Designing a minibinder for a Streptomyces peptidase

The target is a peptidase from Streptomyces, possibly a single domain of it.

Target sequence: MTTQDERADERADEYAGEGTGGGAATVMAAAAQGSFQVAPGYRVKVRQGPSTTAPVVRQLAEGAWIQIRCQRRGQRVSGPCGTTDIWDNIAPGQYVSDAYVRTGSSGPVAPACAS

Starting binder sequence: NLSVEALKRRLTRLVRREAGPDAELLDEYVYWAEIPRAYYFNLAFLLPDGREYLAYVRMTRAEFRRLRRQNPEWFRRQARRQRQ

Modelled complex:
């Protein structure tokens, strides 16, 4: 019997809803279907909220393709892909300004984040 | 026992199984998410075709404190990175 080897097929939406109470870790593979490229040539920060004053979680690899789970509005940012107040959620608590993402659109390209 | 190495091995196995053996680990970190008000341990991988692949686990505050208590050197390194 094992113990922690499964669930490789769990989806990102389960990450939002499943905290196992009392200490069990929830394992979910993030979707591998990156849809949009981060603008090459920029060190794009991933933040804990939709603002340039929110704490930084990490930086994205230059030119990486990312999946946008949902979008919400926040601080207006000017970047290589335009000026916008749209922020892209790419994992729980991880936001990137859409001003650095090549979506091909000045408007939304993913569902609005539930709040 | 909750250890960073065990979490990394488990998540890396899952990513390599789903995304292939050539996924390259780029970063590892822990952070607070206000929505849904939980801590996350996260690995970021880069696939050969340039796609980012994320694997993460949600933790309660108690689990986070246990992880920090049991992995002090890793957490000191994380704290130094936050200052940069």
């Amino acid at each position: 019997m094992t113990t922690q080897d499964e669930r490789a097929d769990e989806r990102a939406d389960e990450y939002a809803g499943e905290g196992t109470g009392g200490g069990a870790a929830t394992v979910m593979a993030a979707a591998a279907q990156g849809s949009f490229q981060v603008a090459p040539g920029y060190r794009v920060k991933v933040r804990q909220g939709p603002s340039t004053t929110a704490p930084v979680v990490r930086q994205l690899a230059e030119g990486a393709w990312i999946q946008i789970r949902c979008q919400r509005r926040g601080q207006r940012v000017s970047g290589p892909c335009g000026t916008t107040d749209i922020w892209d959620n790419i994992a729980p608590g991880q936001y990137v300004s859409d001003a650095y993402v090549r979506t091909g659109s000045s408007g939304p390209v993913a569902p609005a984040c539930a709040s | 026992n909750l250890s960073v190495e065990a979490l990394k091995r488990r998540l890396t196995r899952l990513v390599r199984r789903e995304a292939g053996p050539d996924a390259e680990l780029l970063d590892e970190y822990v952070y607070w998410a206000e929505i849904p008000r939980a801590y996350y341990f996260n690995l970021a991988f880069l696939l050969p075709d340039g796609r980012e692949y994320l694997a993460y686990v949600r933790m309660t505050r108690a689990e986070f404190r246990r992880l920090r208590r049991q992995n002090p050197e890793w957490f000191r390194r994380q704290a130094r990175r936050q200052r940069q």

All structures and binding effects described here come from computational prediction, not from measurement.

1. Problem: The starting binder receives R17W in helix 1, E52Q in strand 3 and Q82L in helix 3. How does it fare? Solution: The mutations are predicted to diminish binding greatly. Binder E52 originally forms a salt bridge with target R58 and pairs backbones with target W65. Glutamine lacks the negative charge, a plausible cause, but the variant cannot be placed reliably and the other mutations may contribute. The starting binder remains the working design.

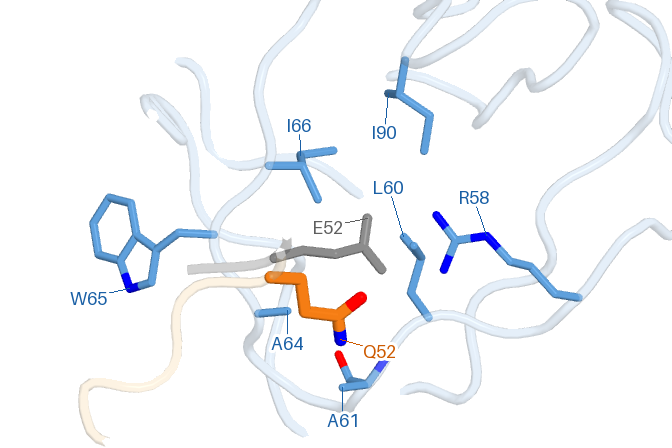
E52Q, overlaid on the earlier pose near target R58 and W65, with the old side chain gray, the new one orange and target residues blue. These views use one predicted model apiece and draw its polar contacts as dashes; the discussion ignores those that don't recur across predictions.

2. Problem: What follows from E18D in helix 1 with A55S and R58L in strand 3? Solution: This variant is predicted to be damaging. Binder position 55 loses a faint contact with target M28, position 58 stays marginal, and position 18 has no stable partner. The binder shifts and its Y56 leaves target A91, which may explain the decline.

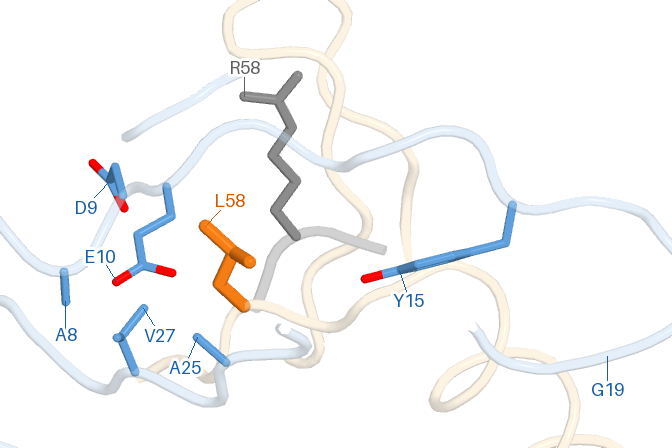
Binder R58L with target G19, A25 and V27.

3. Problem: How do R10Q in helix 1, I35Q in a loop and Q82M in helix 3 affect binding? Solution: They are predicted to diminish it. Binder Q35 gains a hydrogen bond to the backbone of target S115, while positions 10 and 82 still only graze the target. Binder Y56 loses its packing on target A91, and the new bond apparently does not compensate.

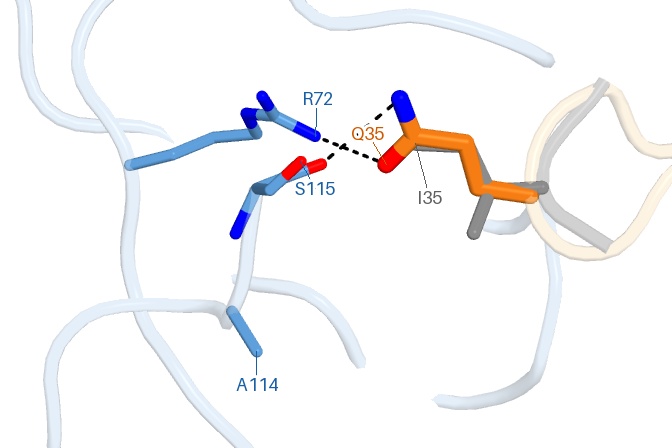
I35Q with target R72, A114 and S115.

4. Problem: What happens with E18R in helix 1 and Y56S in strand 3? Solution: Predicted binding diminishes. The ring of binder Y56 lies against target A91 and P92, whereas the small serine makes no lasting contact and the binder moves. Position 18 has no stable partner either way, so losing the ring is the likelier cause in this setting.

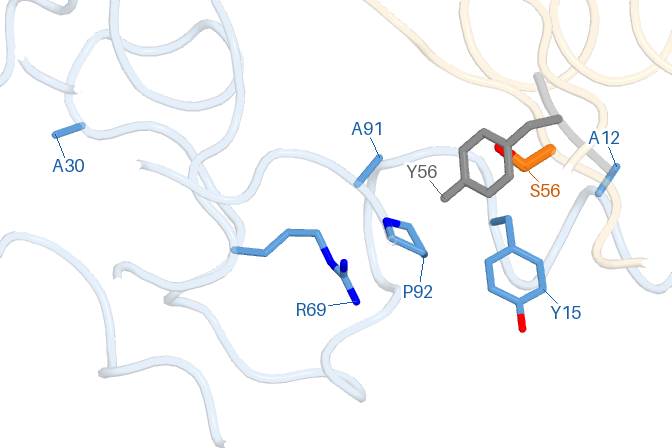
Y56S with target A91 and P92.

5. Problem: Strand 3 takes both R51W and V57Q. What is the effect? Solution: The pair is predicted to be severely damaging. Binder position 51 trades target W65 for Q59, and position 57 gives up packing on target A25 for glancing contacts with target residues 11 to 14. Losing anchors at both ends probably unsettles the strand.

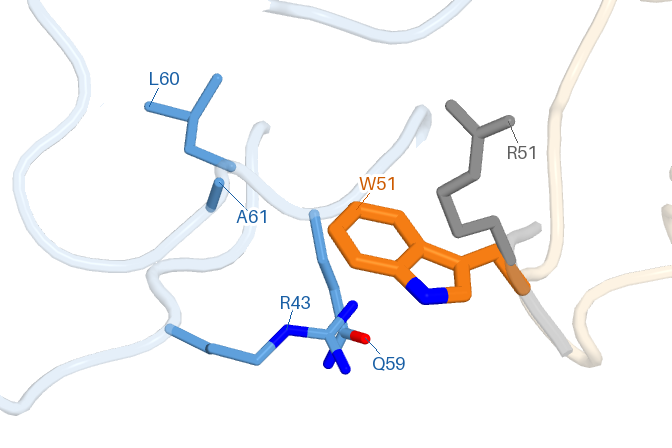
R51W with target Q59, L60 and A61.

6. Problem: What do R10K and E18R in helix 1 do alongside L46M in strand 2? Solution: They are predicted to be tolerated, with binding about unchanged. In a shifted pose, binder K10 forms a salt bridge with target E14, and binder M46 brushes target A61 and A64. These contacts bring no evident net gain, and the mutations are not kept.

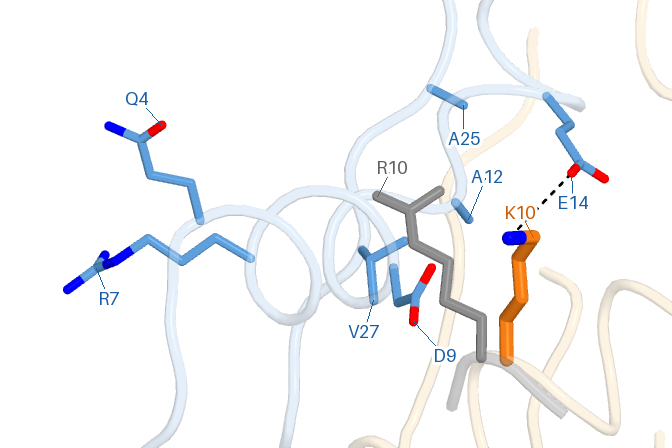
R10K with target E14 and A25.

7. Problem: How does the loop mutation I35E combine with Y56T in strand 3? Solution: Together they are predicted to diminish binding sharply. Binder E35 packs against target Y95 and hydrogen-bonds to it, but binder T56 merely skims target M28, where tyrosine rested on target A91 and P92. The shifted arrangement seems a poor exchange, though neither mutation is isolated.

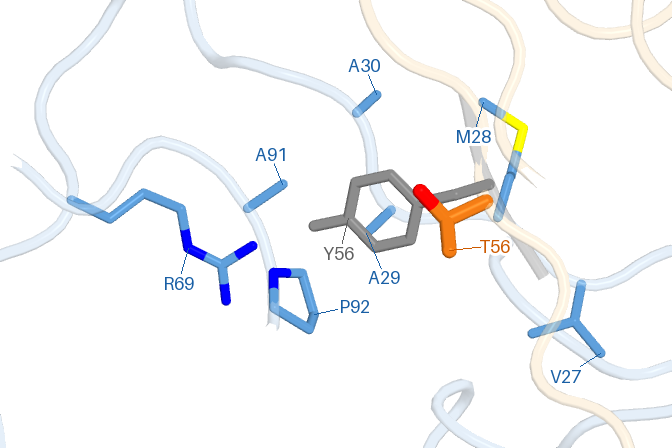
Y56T with target M28, A91 and P92.

8. Problem: What results from L11E in helix 1 and R51K in strand 3? Solution: A damaging effect is predicted. Lysine keeps the charge of binder R51, yet its packing on target W65 fades to a light touch. Arginine's flat guanidinium group may suit the indole ring better. L11E makes no stable target contact but could disturb the binder's fold.

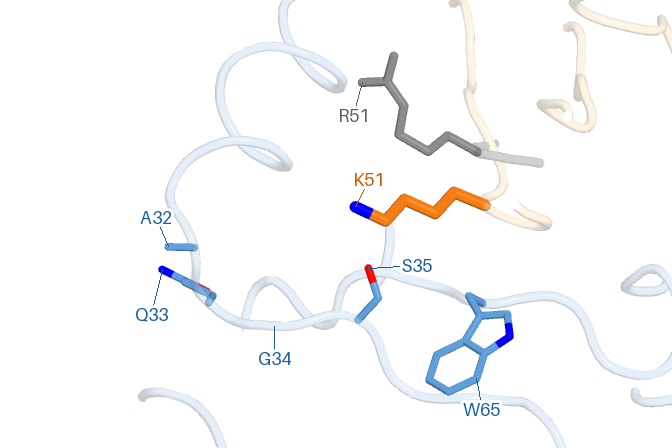
R51K with target S35 and W65.

9. Problem: How does the binder respond to A33S in strand 1, Y53V in strand 3 and Q84K at the C terminus? Solution: This combination is predicted to boost binding. Binder position 53 stops packing on target A30 and sits lightly beside target V27 to A29. As the pose adjusts, binder V15 gains packing on target V27, and binder V57 on target G23. A compact, strand-favoring valine may allow a closer fit, although the credit cannot be divided. This variant becomes the working design.

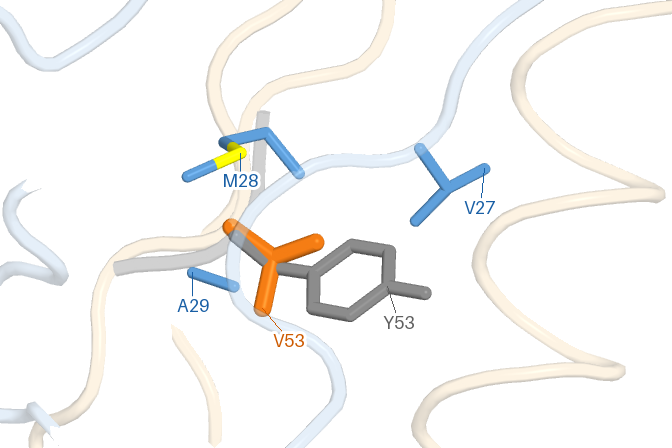
Y53V with target V27, M28 and A29.

10. Problem: The new working design takes S33R, Y39I and L54Y, in strands 1, 2 and 3 respectively. What happens? Solution: Predicted binding diminishes greatly. Binder L54 pairs backbones with target M28 and packs against target I90, while binder S33 lies beside target P92 and G93. Larger side chains might crowd either site, but there is no dependable model of this complex to check.

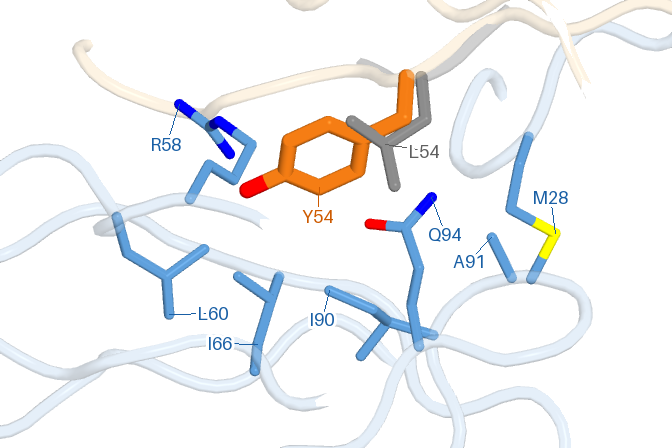
L54Y, overlaid on the earlier pose near target M28 and I90.

11. Problem: What comes of R51V and R58P in strand 3 with F64L in helix 2? Solution: The variant is predicted to be highly damaging. Binder V51 loses arginine's packing on target W65 and its hydrogen bond to the backbone of target A30. Binder P58 packs on target G23, but in a different overall pose. Proline lacks a backbone NH and may compound the loss by disrupting the strand.

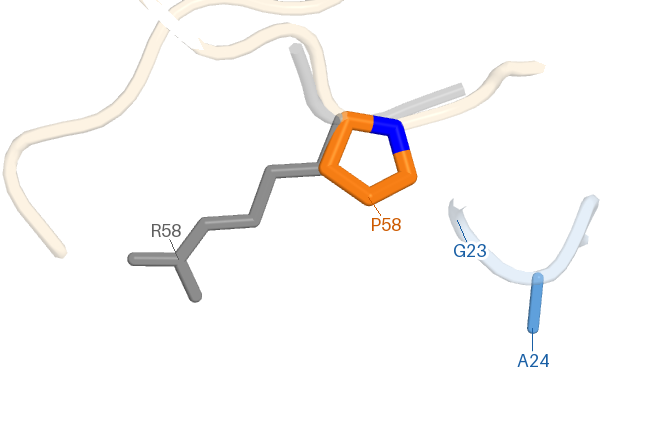
Binder R58P with target G23 and A24.

12. Problem: How do R10P and V15L in helix 1 fare with R61W in helix 2? Solution: They are predicted to diminish binding. Binder L15 still rests on target V27, and binder W61 gains target A12 and Y15. However, position 10 loses its hydrogen bond to the backbone of target G23, and binder E52 loses contacts with target A61 and A64. Proline may also distort the helix.

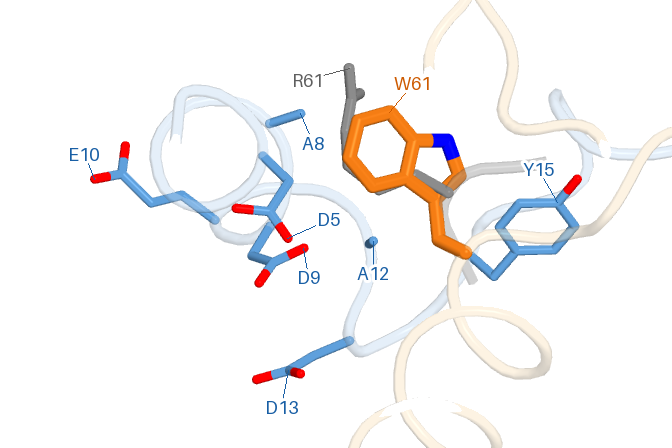
R61W with target A12, D13 and Y15.

13. Problem: What is the effect of E18R in helix 1 with N42Q in strand 2? Solution: The pair is predicted to be advantageous. The longer amide of binder Q42 hydrogen-bonds to target Q94, and binder R18 packs on target V27 as glutamate did. With the pose adjusted, binder R51 gains target A32, while binder E52 pairs backbones with target A30 and packs on target I66. These gains appear to outweigh lost contacts, including those of binder Y29 with target Q94. Both mutations join the working design.

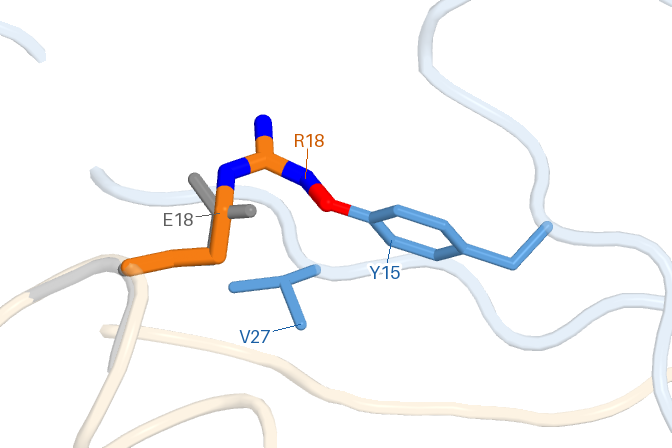
E18R with target Y15 and V27.

14. Problem: What do R10H in helix 1 and V53E in strand 3 do to this design? Solution: They are predicted to diminish binding steeply. Binder R10 hydrogen-bonds to the backbone of target G21 and G23, whereas the shorter histidine only grazes target A25. Binder position 53 moves from target A29 to V27, and binder E52 loses its pairing with target A30, suggesting that the strand slips.

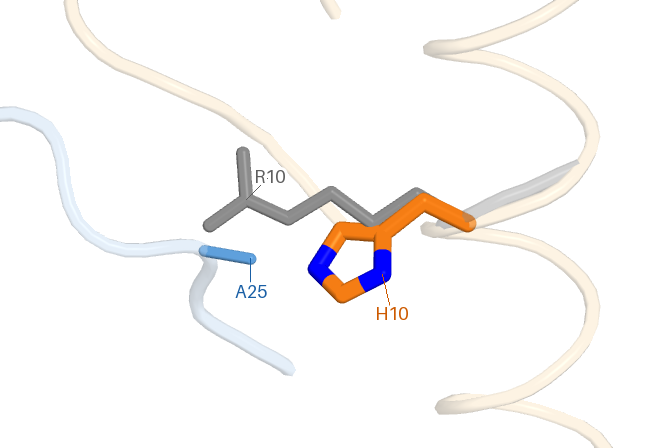
R10H with target A25.

15. Problem: How does a variant with Y40N in strand 2, R51M in strand 3 and R66H in helix 2 perform? Solution: Severe damage to binding is predicted. The mutations remove the ring that binder Y40 lays on target P92 and the arginine that engages target A30, A32 and W65. Either loss could matter, but the variant's placement is too uncertain to reveal new contacts.

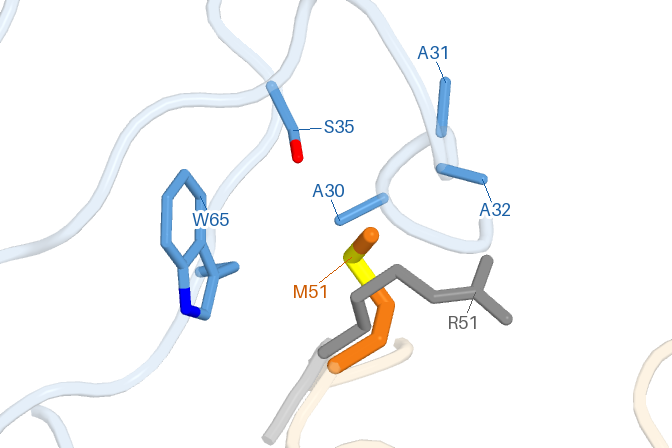
R51M, overlaid on the earlier pose near target A30, A32 and W65.

16. Problem: What follows from R37H in a loop, Y56S in strand 3 and R61F in helix 2? Solution: The set is predicted to be neutral. Binder S56 loses packing on target T26 and P92 but retains backbone pairing with T26, and binder L54 gains packing on target R58. That support may explain why serine is tolerated here, unlike in variant 4. The working design is unchanged.

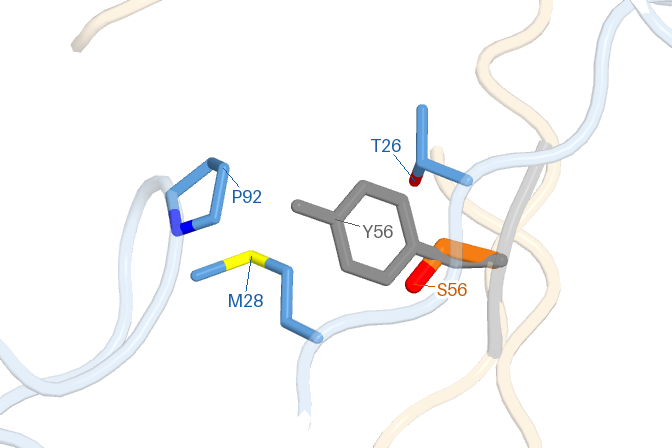
Y56S with target T26, M28 and P92.

17. Problem: What about R37W in the loop with Y56L in strand 3? Solution: These are predicted to diminish binding greatly. Binder L56 keeps the backbone bond to target T26 and packs on target M28 and P92, while binder W37 has no stable partner. Binder R18 loses target V27, but the contacts do not readily explain so large a drop.

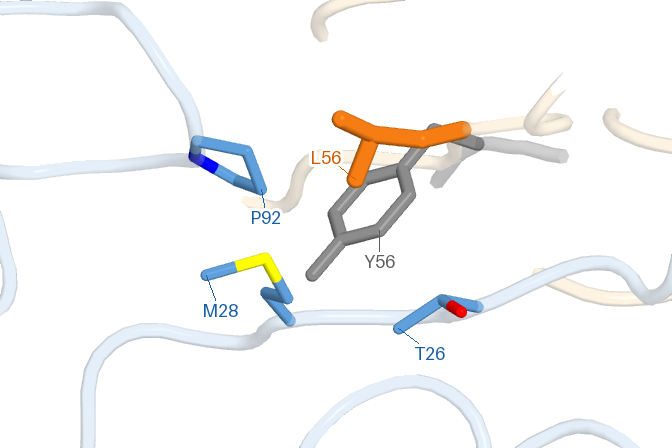
Y56L with target T26, M28 and P92.

18. Problem: How do V53K in strand 3 and T60S in the following loop affect the design? Solution: The effect is predicted to be very damaging. Binder position 53 moves from target A29 to M28, binder G50 loses its backbone pairing with target W65, and binder R51 leaves target A32. As with V53E, a charged side chain seems ill suited to this nonpolar stretch.

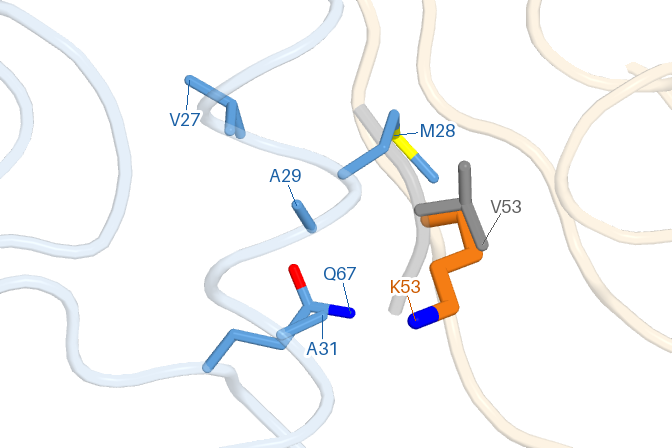
V53K with target V27, M28 and A29.

19. Problem: What results from Y31V in strand 1 and A38S in strand 2? Solution: Predicted binding diminishes sharply. Binder Y31 packs on target V57 and Q94 and hydrogen-bonds to target Q94 and the P92 backbone. Valine packs on target Q48 and V57, but its side chain cannot form those bonds. Since position 38 has no stable target contact, the missing tyrosine is the likelier cause.

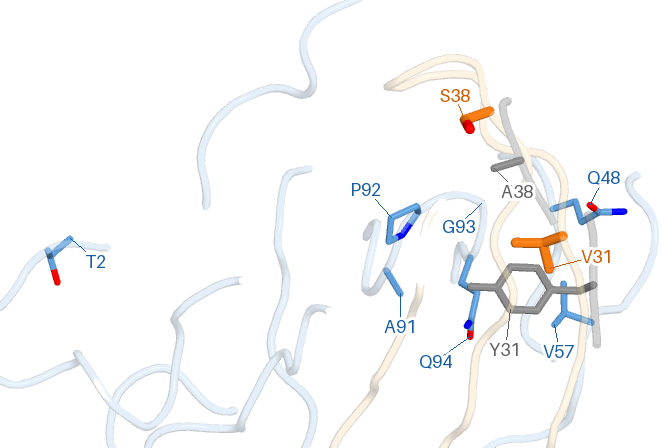
Y31V and A38S with target Q48, V57, P92 and Q94.

The best design is variant 13, which carries E18R, A33S, N42Q, Y53V and Q84K. It has a confidently modelled interface and is predicted to bind far better than the starting binder.

Final binder sequence: NLSVEALKRRLTRLVRRRAGPDAELLDEYVYWSEIPRAYYFQLAFLLPDGREVLAYVRMTRAEFRRLRRQNPEWFRRQARRQRK

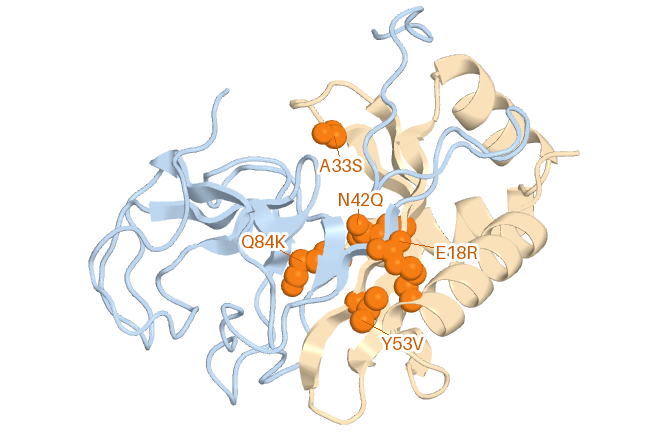
The final complex, with the target pale blue, the binder pale orange and side chains that differ from the start as orange spheres.

The predictions favor a binder whose strand 3 pairs backbones with target G23, T26, M28, A30 and W65. Because mutations were tested in groups, side-chain preferences are inferences. Along that strand, they point to arginine at 51 against target W65, glutamate at 52 opposite target R58, a compact nonpolar residue at 53, and aliphatic residues at 54 and 57. Elsewhere, they favor binder tyrosines at 31 and 40 and glutamine at 42 around target P92 and Q94. In helix 1, they favor R10 reaching the target's glycine-rich loop, with binder V15 and R18 covering target V27.

The predictions argue against charge at binder position 53, proline in the contacting helix or strand, added bulk at 33 and 54 together, and replacement of Y31 or R51. Position 56 depends on context, with tyrosine the safest choice. New peripheral contacts seldom improve predicted binding when the central strand loses its own.